Side-chain swaps in a nanobody modeled against an Asgard CSD domain-containing protein

The target is a CSD domain-containing protein from the Asgard group.

Target sequence: MKGTIKRILYEKNFGFLSVEDEEKDIFFHRSGVKEDFNDLRDGEEVEFEIEDKERGPQATNIVKI

Starting nanobody, numbered sequentially along the chain: EVQLLESGGGLVQPGGSLRLSCAASGRTSDALFYAWFRQAPGKERELVSEIFDGEPPLYADSVKGRFTISRDNSKNTLYLQMNSLKPEDTAVYYCNAFRPRRGDYEDYWGQGTLVTVSS

This is the structural model for those sequences.
Amino acid sequence: MKGTIKRILYEKNFGFLSVEDEEKDIFFHRSGVKEDFNDLRDGEEVEFEIEDKERGPQATNIVKI
Amino acid sequence: EVQLLESGGGLVQPGGSLRLSCAASGRTSDALFYAWFRQAPGKERELVSEIFDGEPPLYADSVKGRFTISRDNSKNTLYLQMNSLKPEDTAVYYCNAFRPRRGDYEDYWGQGTLVTVSS
């Protein structure tokens, strides 16, 4: 899936993606990012997968396009 | 609602050890990430350690090898074992929990417990 980084909370190690035609942003944790989390910026396009984890659905395998 | 209550802070000499506890109560059975933060006088609050499912805990570089985070699920209690304490570890330590929501998150903090490392 493709999405755009909407918000990153660097000090808390998580963020949110937006996806075209989705009303709600998708949560991701630092552990789901294949690249350096601290190099991600708001507005960057990424490719990712959705996993159903114990804490709910998360974006994982996140890479910059 | 989640309530967090820290304990275990105090005065300790350099090289000493302390174990901080954080008792969690309320709606704690789902979707919480737990962490320890600290804030020294005149400094910004910083992450010390974070625990989450399926991955090793995260540690700030300044505490790696000295601090260990753990959780006792049967008691809903988070721990921070602090060994080889240094004066720069002096801070108020805060227990933090957050729960992701669609588009946002719930954020819960304890009152903090003071750790002073001094001769």

All structures here are computed models, and every effect on binding is a prediction drawn from them rather than a measurement.

The first trial is G103S in the binder's CDR3, where the glycine only grazes target F16 and D25. When this swap is modeled, the stability of the complex is essentially unaffected. The variant cannot be placed reliably on the target, so the serine's contacts are unknown. The starting design remains the current lead.

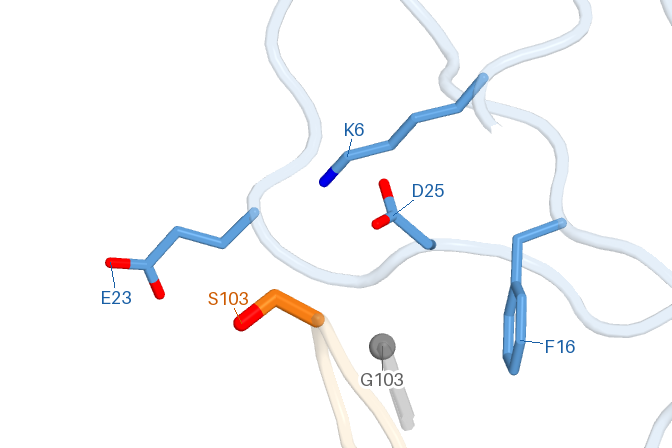
G103S is shown near target K6, F16, E23 and D25, with the old side chain gray, the new one orange and target residues blue. Here and below, any dashes link polar atoms that lie close in one sampled model; the description keeps to bonds found in a majority of the models.

The second trial combines A31Y in CDR1 with E50Y and D53E in CDR2. Binder A31 rests against target R55, and binder E50 hydrogen-bonds to target N13 and H29. Binder D53 lies against target R55 and forms a salt bridge with it, close to the like charge of target E54. After these swaps, the binder is predicted to bind more loosely, and they are dropped. No dependable pose emerges. The tyrosines may crowd the interface, but the effects cannot be separated.

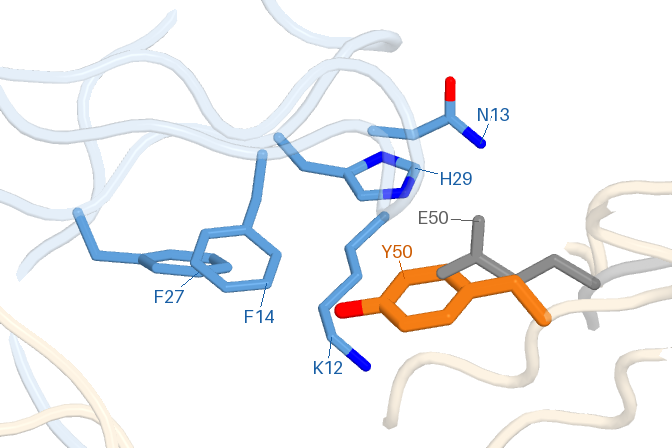
E50Y is shown with target K12, N13, F14, F27 and H29.

The third trial takes D53E alone, lengthening the acidic side chain that pairs with target R55. This swap leaves predicted affinity about unchanged and is not kept. Glutamate preserves the salt bridge and packing with target R55 and still sits near target E54. The extra methylene seems tolerable, which points toward one or both tyrosines in the previous trial's loss.

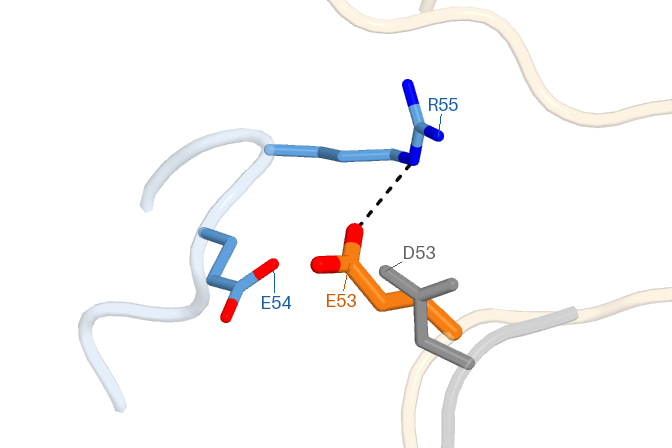
D53E is shown with target E54 and R55.

The fourth trial is F33W in CDR1, where the phenylalanine lies against target F27 and R55. With this swap, the modeled complex is about as stable as before, and the current lead stands. Tryptophan stays on target F27 but exchanges R55 for H29 and Q58. Binder E50 also settles against target H29, binder E55 pairs with target K53, and binder D53 is no longer near target E54. The larger ring apparently rearranges contacts without a net benefit.

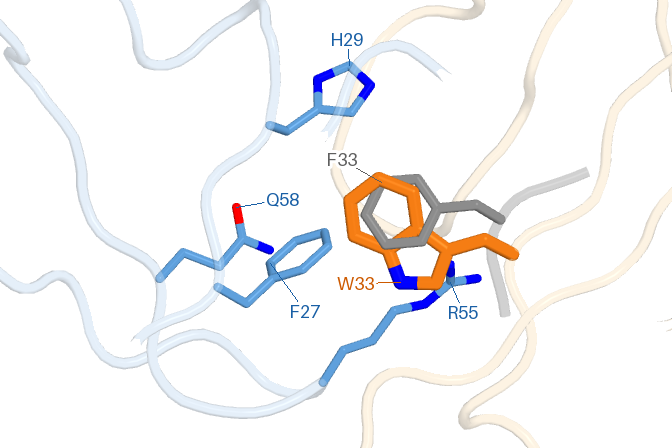
F33W is shown with target F27, H29, R55 and Q58.

The fifth trial is F52L in CDR2, replacing a ring that sits against target H29. After this swap, the binder is predicted to bind more tightly, and the variant becomes the current lead. Leucine keeps the H29 contact, while neighboring binder D53 gains packing and a backbone hydrogen bond with target K53, plus a hydrogen bond to the backbone of target E54. The smaller side chain may let CDR2 seat more closely against this target loop.

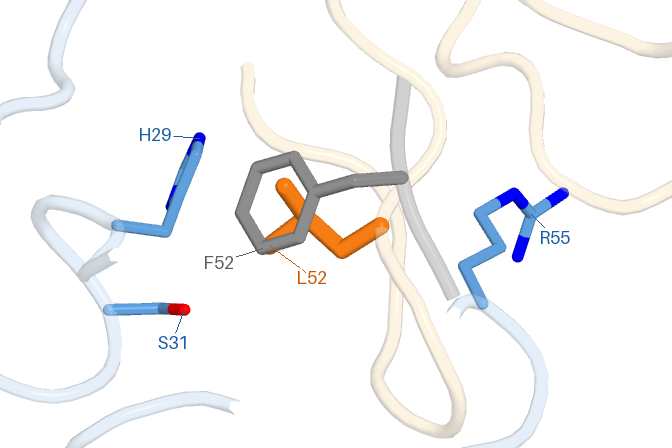
F52L is shown with target H29, S31 and R55.

The sixth trial is E55A in CDR2. In the current lead, binder E55 forms a salt bridge with target K53. After the swap, predicted affinity stays much the same, and the glutamate is retained. Alanine makes no lasting contact with the target, so the bridge seems to contribute little, as is common for flexible charged pairs exposed to water.

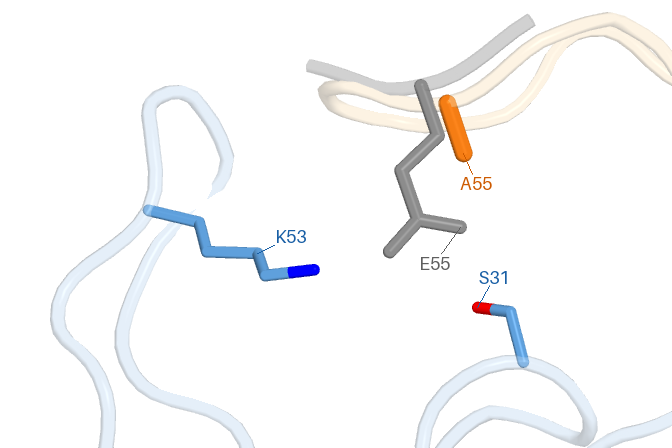
E55A is shown with target S31 and K53.

The seventh trial combines S29D and D30S in CDR1 with L58F in CDR2. Binder S29 has no persistent target contact, binder D30 sits near the like-charged target E54, and binder L58 brushes target N13. When these swaps are modeled, the complex is stabilized, and all three enter the current lead. The new D29 stays clear of the target, binder S30 lightly touches target E54 and R55, and binder F58 skims target N13 and R30. Framework L47 of the binder now rests on target N13. Relief of repulsion from target E54 is a plausible contributor, although no swap is tested alone.

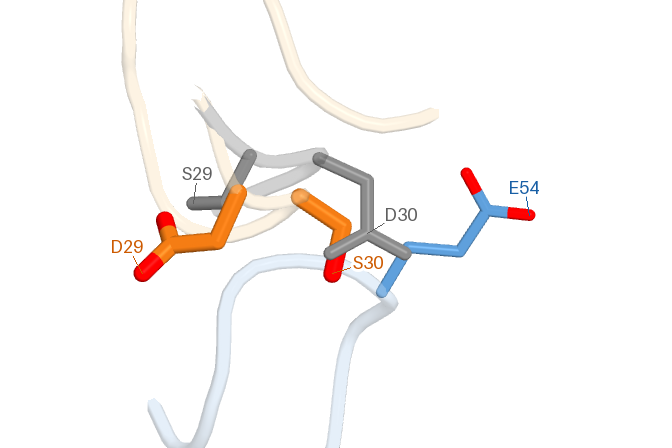
D30S and S29D are shown with target E54.

The eighth trial is D53Y. Binder D53 now lies along target K53, E54 and R55, with hydrogen bonds involving the loop's backbone and a salt bridge to R55. After this swap, the binder is expected to bind much more loosely, and the change is discarded. Tyrosine only grazes target E54 and R55, and binder L32 loses its backbone hydrogen bond to target R55. A new salt bridge from binder E55 to that arginine does not compensate. A bulky neutral ring probably cannot reproduce the carboxylate's close polar fit.

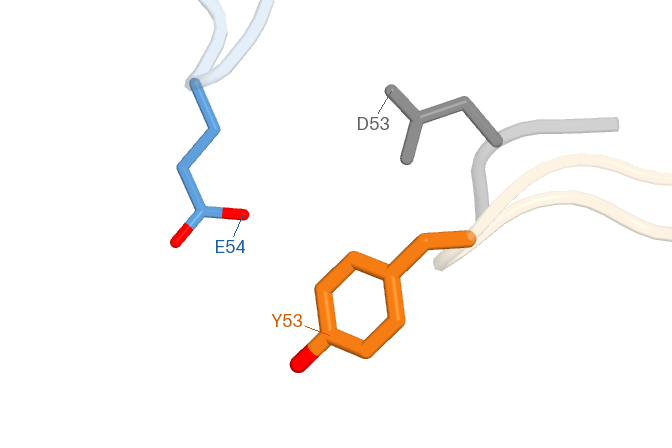
D53Y is shown near target E54, with the old binder laid onto the new pose.

The ninth trial is D104L in CDR3, where the aspartate forms a salt bridge with target R7. This swap lowers predicted affinity and is not kept. Leucine loses the bridge and makes only a glancing contact with target F16. The charge pair appears to be worth more than a hydrophobic side chain that finds little to pack against.

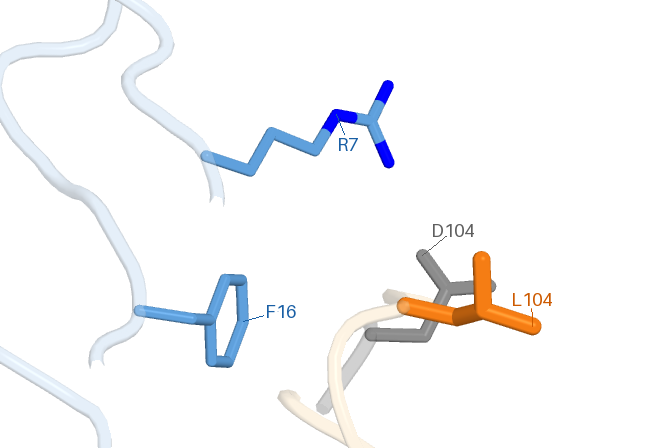
D104L is shown with target R7 and F16.

The tenth trial joins F33Y in CDR1 with Y105F and D107P in CDR3. Binder F33 contacts target F27 and R55, binder Y105 lies across target L9, K12, F14 and F16, and binder D107 pairs with target K12. When these swaps are modeled, the complex is strongly destabilized, so the current lead stands. The binder's placement is too uncertain to assign contacts. Proline removes a charge and restricts the backbone, which could matter, but either aromatic swap may also contribute.

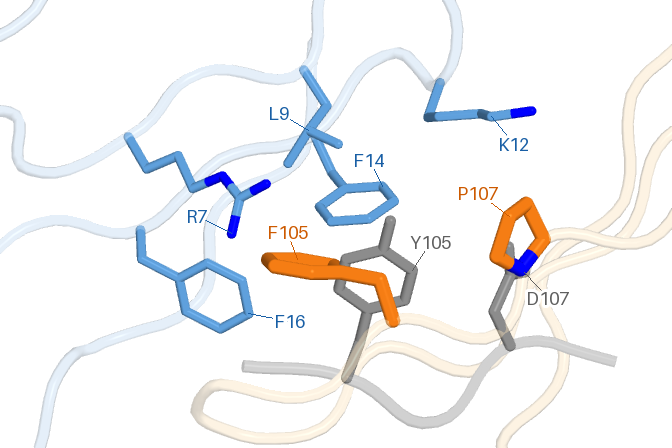
Y105F and D107P are shown with target R7, L9, K12, F14 and F16.

The eleventh trial combines S30Q in CDR1, E50H in CDR2 and F98W in CDR3. Binder S30 brushes target E54 and R55, binder E50 touches and hydrogen-bonds to target H29, and binder F98 sits on target F14 and F27. After these swaps, the binder is predicted to bind far more loosely, and none is retained. Glutamine has no consistent contact, histidine maintains the interactions with target H29, and tryptophan keeps target F14 but loses F27. Binder R102 also leaves target K24. Poorer aromatic packing or the loss of the acid at binder position 50 could be responsible, but neither is isolated.

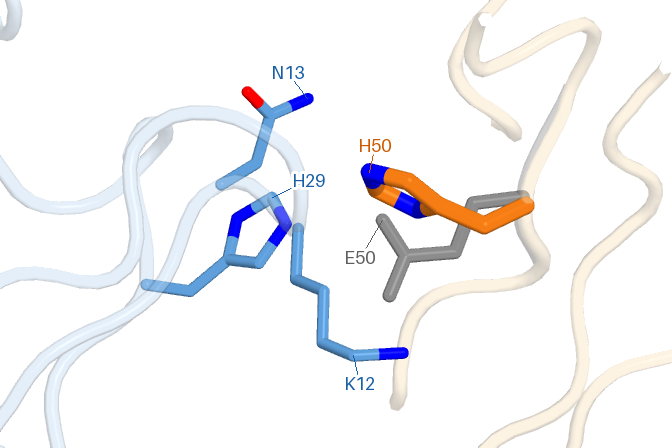
E50H is shown with target K12, N13 and H29.

The twelfth trial makes D53M, E55Q and F58Y, all in CDR2. Binder D53 holds the target's K53 to R55 loop, binder E55 lightly touches target S31 and K53, and binder F58 skims target N13 and R30. Together the swaps reduce predicted affinity and are set aside. Methionine keeps only packing on target R55, glutamine grazes target S31, and tyrosine touches what phenylalanine did. Binder A31 gains packing on target R55, and binder R102 pairs with target E22. Loss of the aspartate's polar contacts is the likeliest cause, given D53Y, though the other swaps may share in it.

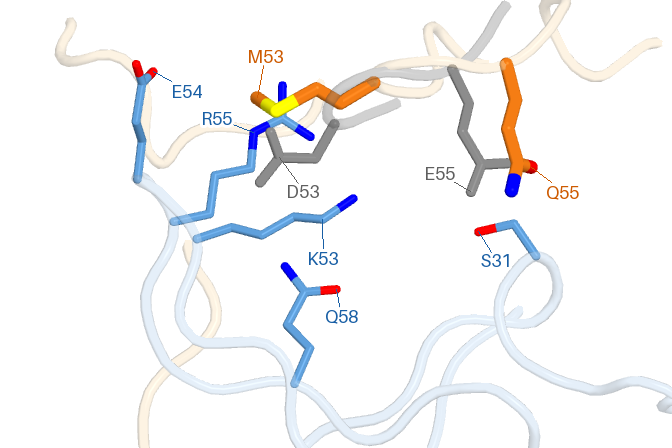
D53M and E55Q are shown with target S31, K53, E54, R55 and Q58.

The thirteenth trial is F98Y, at the CDR3 ring that sits on target F14 and F27. When this swap is modeled, the complex is stabilized, and the variant becomes the current lead. Tyrosine preserves both aromatic contacts, unlike the earlier tryptophan, while binder R102 comes away from target K24. No new hydrogen bond appears, so the contacts do not explain the gain.

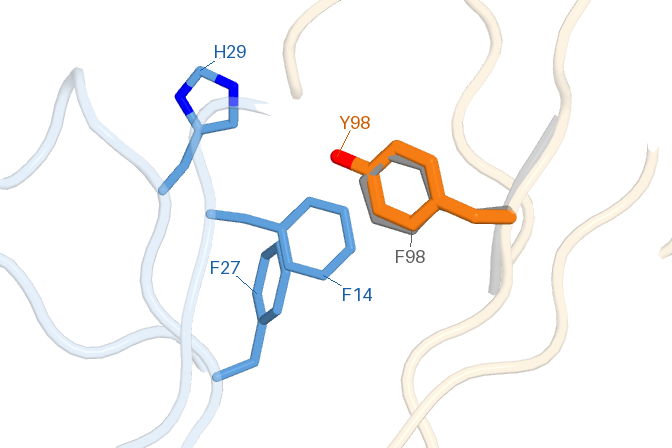
F98Y is shown with target F14, F27 and H29.

The fourteenth trial combines A31L in CDR1, D53Y in CDR2 and P100V in CDR3. Binder A31 just reaches target R55, binder D53 bonds to the target's K53 to R55 loop, and binder P100 rests on target F16 and F27. After these swaps, the binder is expected to bind much more weakly, and all are dropped. The model yields no trustworthy pose. D53Y was already unfavorable alone, so the result says little about P100V.

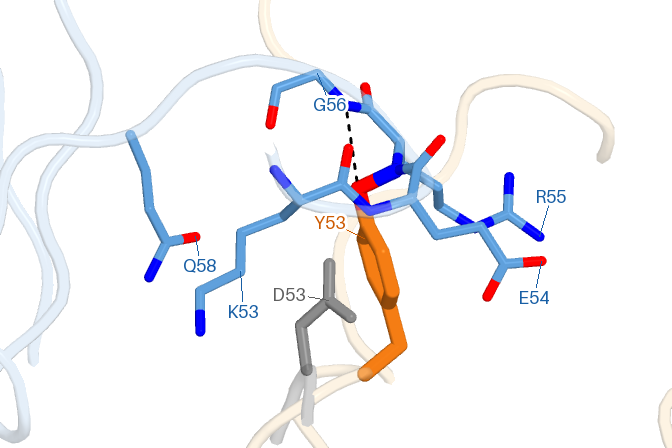
D53Y is shown with target K53, E54, R55, G56 and Q58.

The fifteenth trial takes A31L alone, enlarging the alanine at the edge of target R55. This swap sharply lowers predicted affinity and is not kept. The new residue makes a backbone hydrogen bond with target R55, but binder D53 loses its backbone hydrogen bond to target K53. Extra bulk may shift the target loop relative to CDR2, which would also fit the earlier combination containing A31Y, although the contact changes are modest for so large a loss.

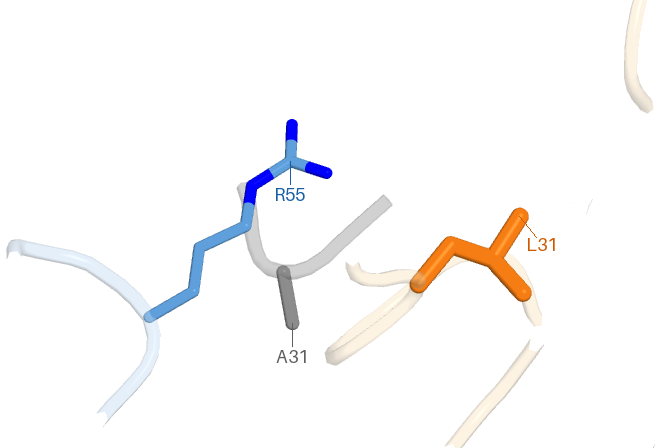
A31L is shown with target R55.

The sixteenth trial returns to D53Y alone, now alongside Y98, again replacing the aspartate that engages target K53, E54 and R55. When this swap is modeled, the complex is destabilized, and the current lead stands. Tyrosine retains only packing on target R55, and binder L32 again loses its backbone hydrogen bond to that residue. Binder R102 returns to target K24, and binder R71 moves away from the like charge of target R55, but neither offsets the loss. With glutamate tolerated earlier, the carboxylate seems to be what matters here.

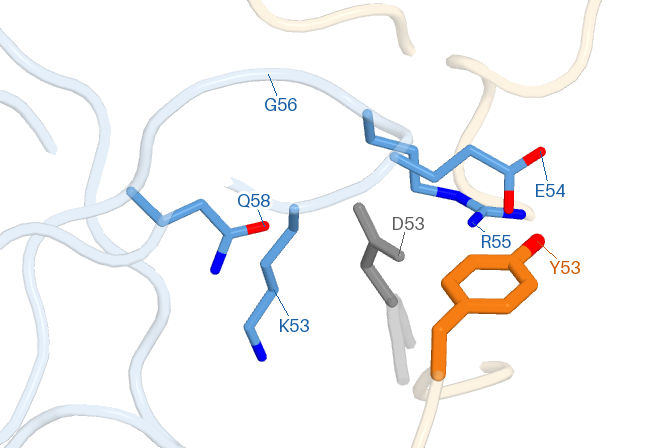
D53Y is shown with target K53, E54, R55, G56 and Q58.

The best design overall comes from the thirteenth trial and carries S29D, D30S, F52L, L58F and F98Y. It is predicted to bind far better than the starting nanobody, with moderate confidence in the modeled interface.

Final sequence: EVQLLESGGGLVQPGGSLRLSCAASGRTDSALFYAWFRQAPGKERELVSEILDGEPPFYADSVKGRFTISRDNSKNTLYLQMNSLKPEDTAVYYCNAYRPRRGDYEDYWGQGTLVTVSS

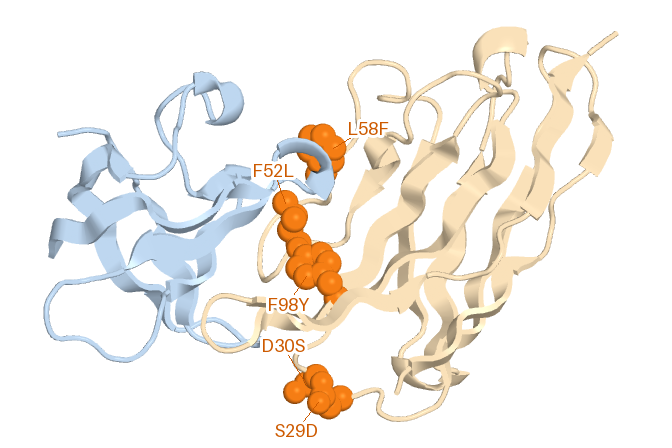
The whole final complex is shown with the target pale blue, the binder pale orange and side chains that differ from the start as orange spheres.

The predictions favor a binder that covers the target's exposed strand residues L9, F14, F16 and F27 with rings, supplied here by binder F33, Y98, P100 and Y105. Tyrosine is preferred to phenylalanine at binder position 98, while tryptophan at 33 adds nothing. At target H29, the models favor leucine over phenylalanine at binder position 52, alongside the hydrogen bond from binder E50.

Around that surface, the predictions favor acids facing the target's basic residues. Binder position 53 needs a carboxylate for target R55 and its loop, supported by the backbone of binder L32, and binder D104 is favored opposite target R7. Binder D107 pairs with target K12, though its value is not tested alone, and the acid at binder position 55 appears dispensable. The models argue against bulk at binder position 31, large neutral side chains at 53 and trading the charge at 104 for a hydrophobic group. More tentatively, they favor keeping an acid out of binder position 30, beside target E54.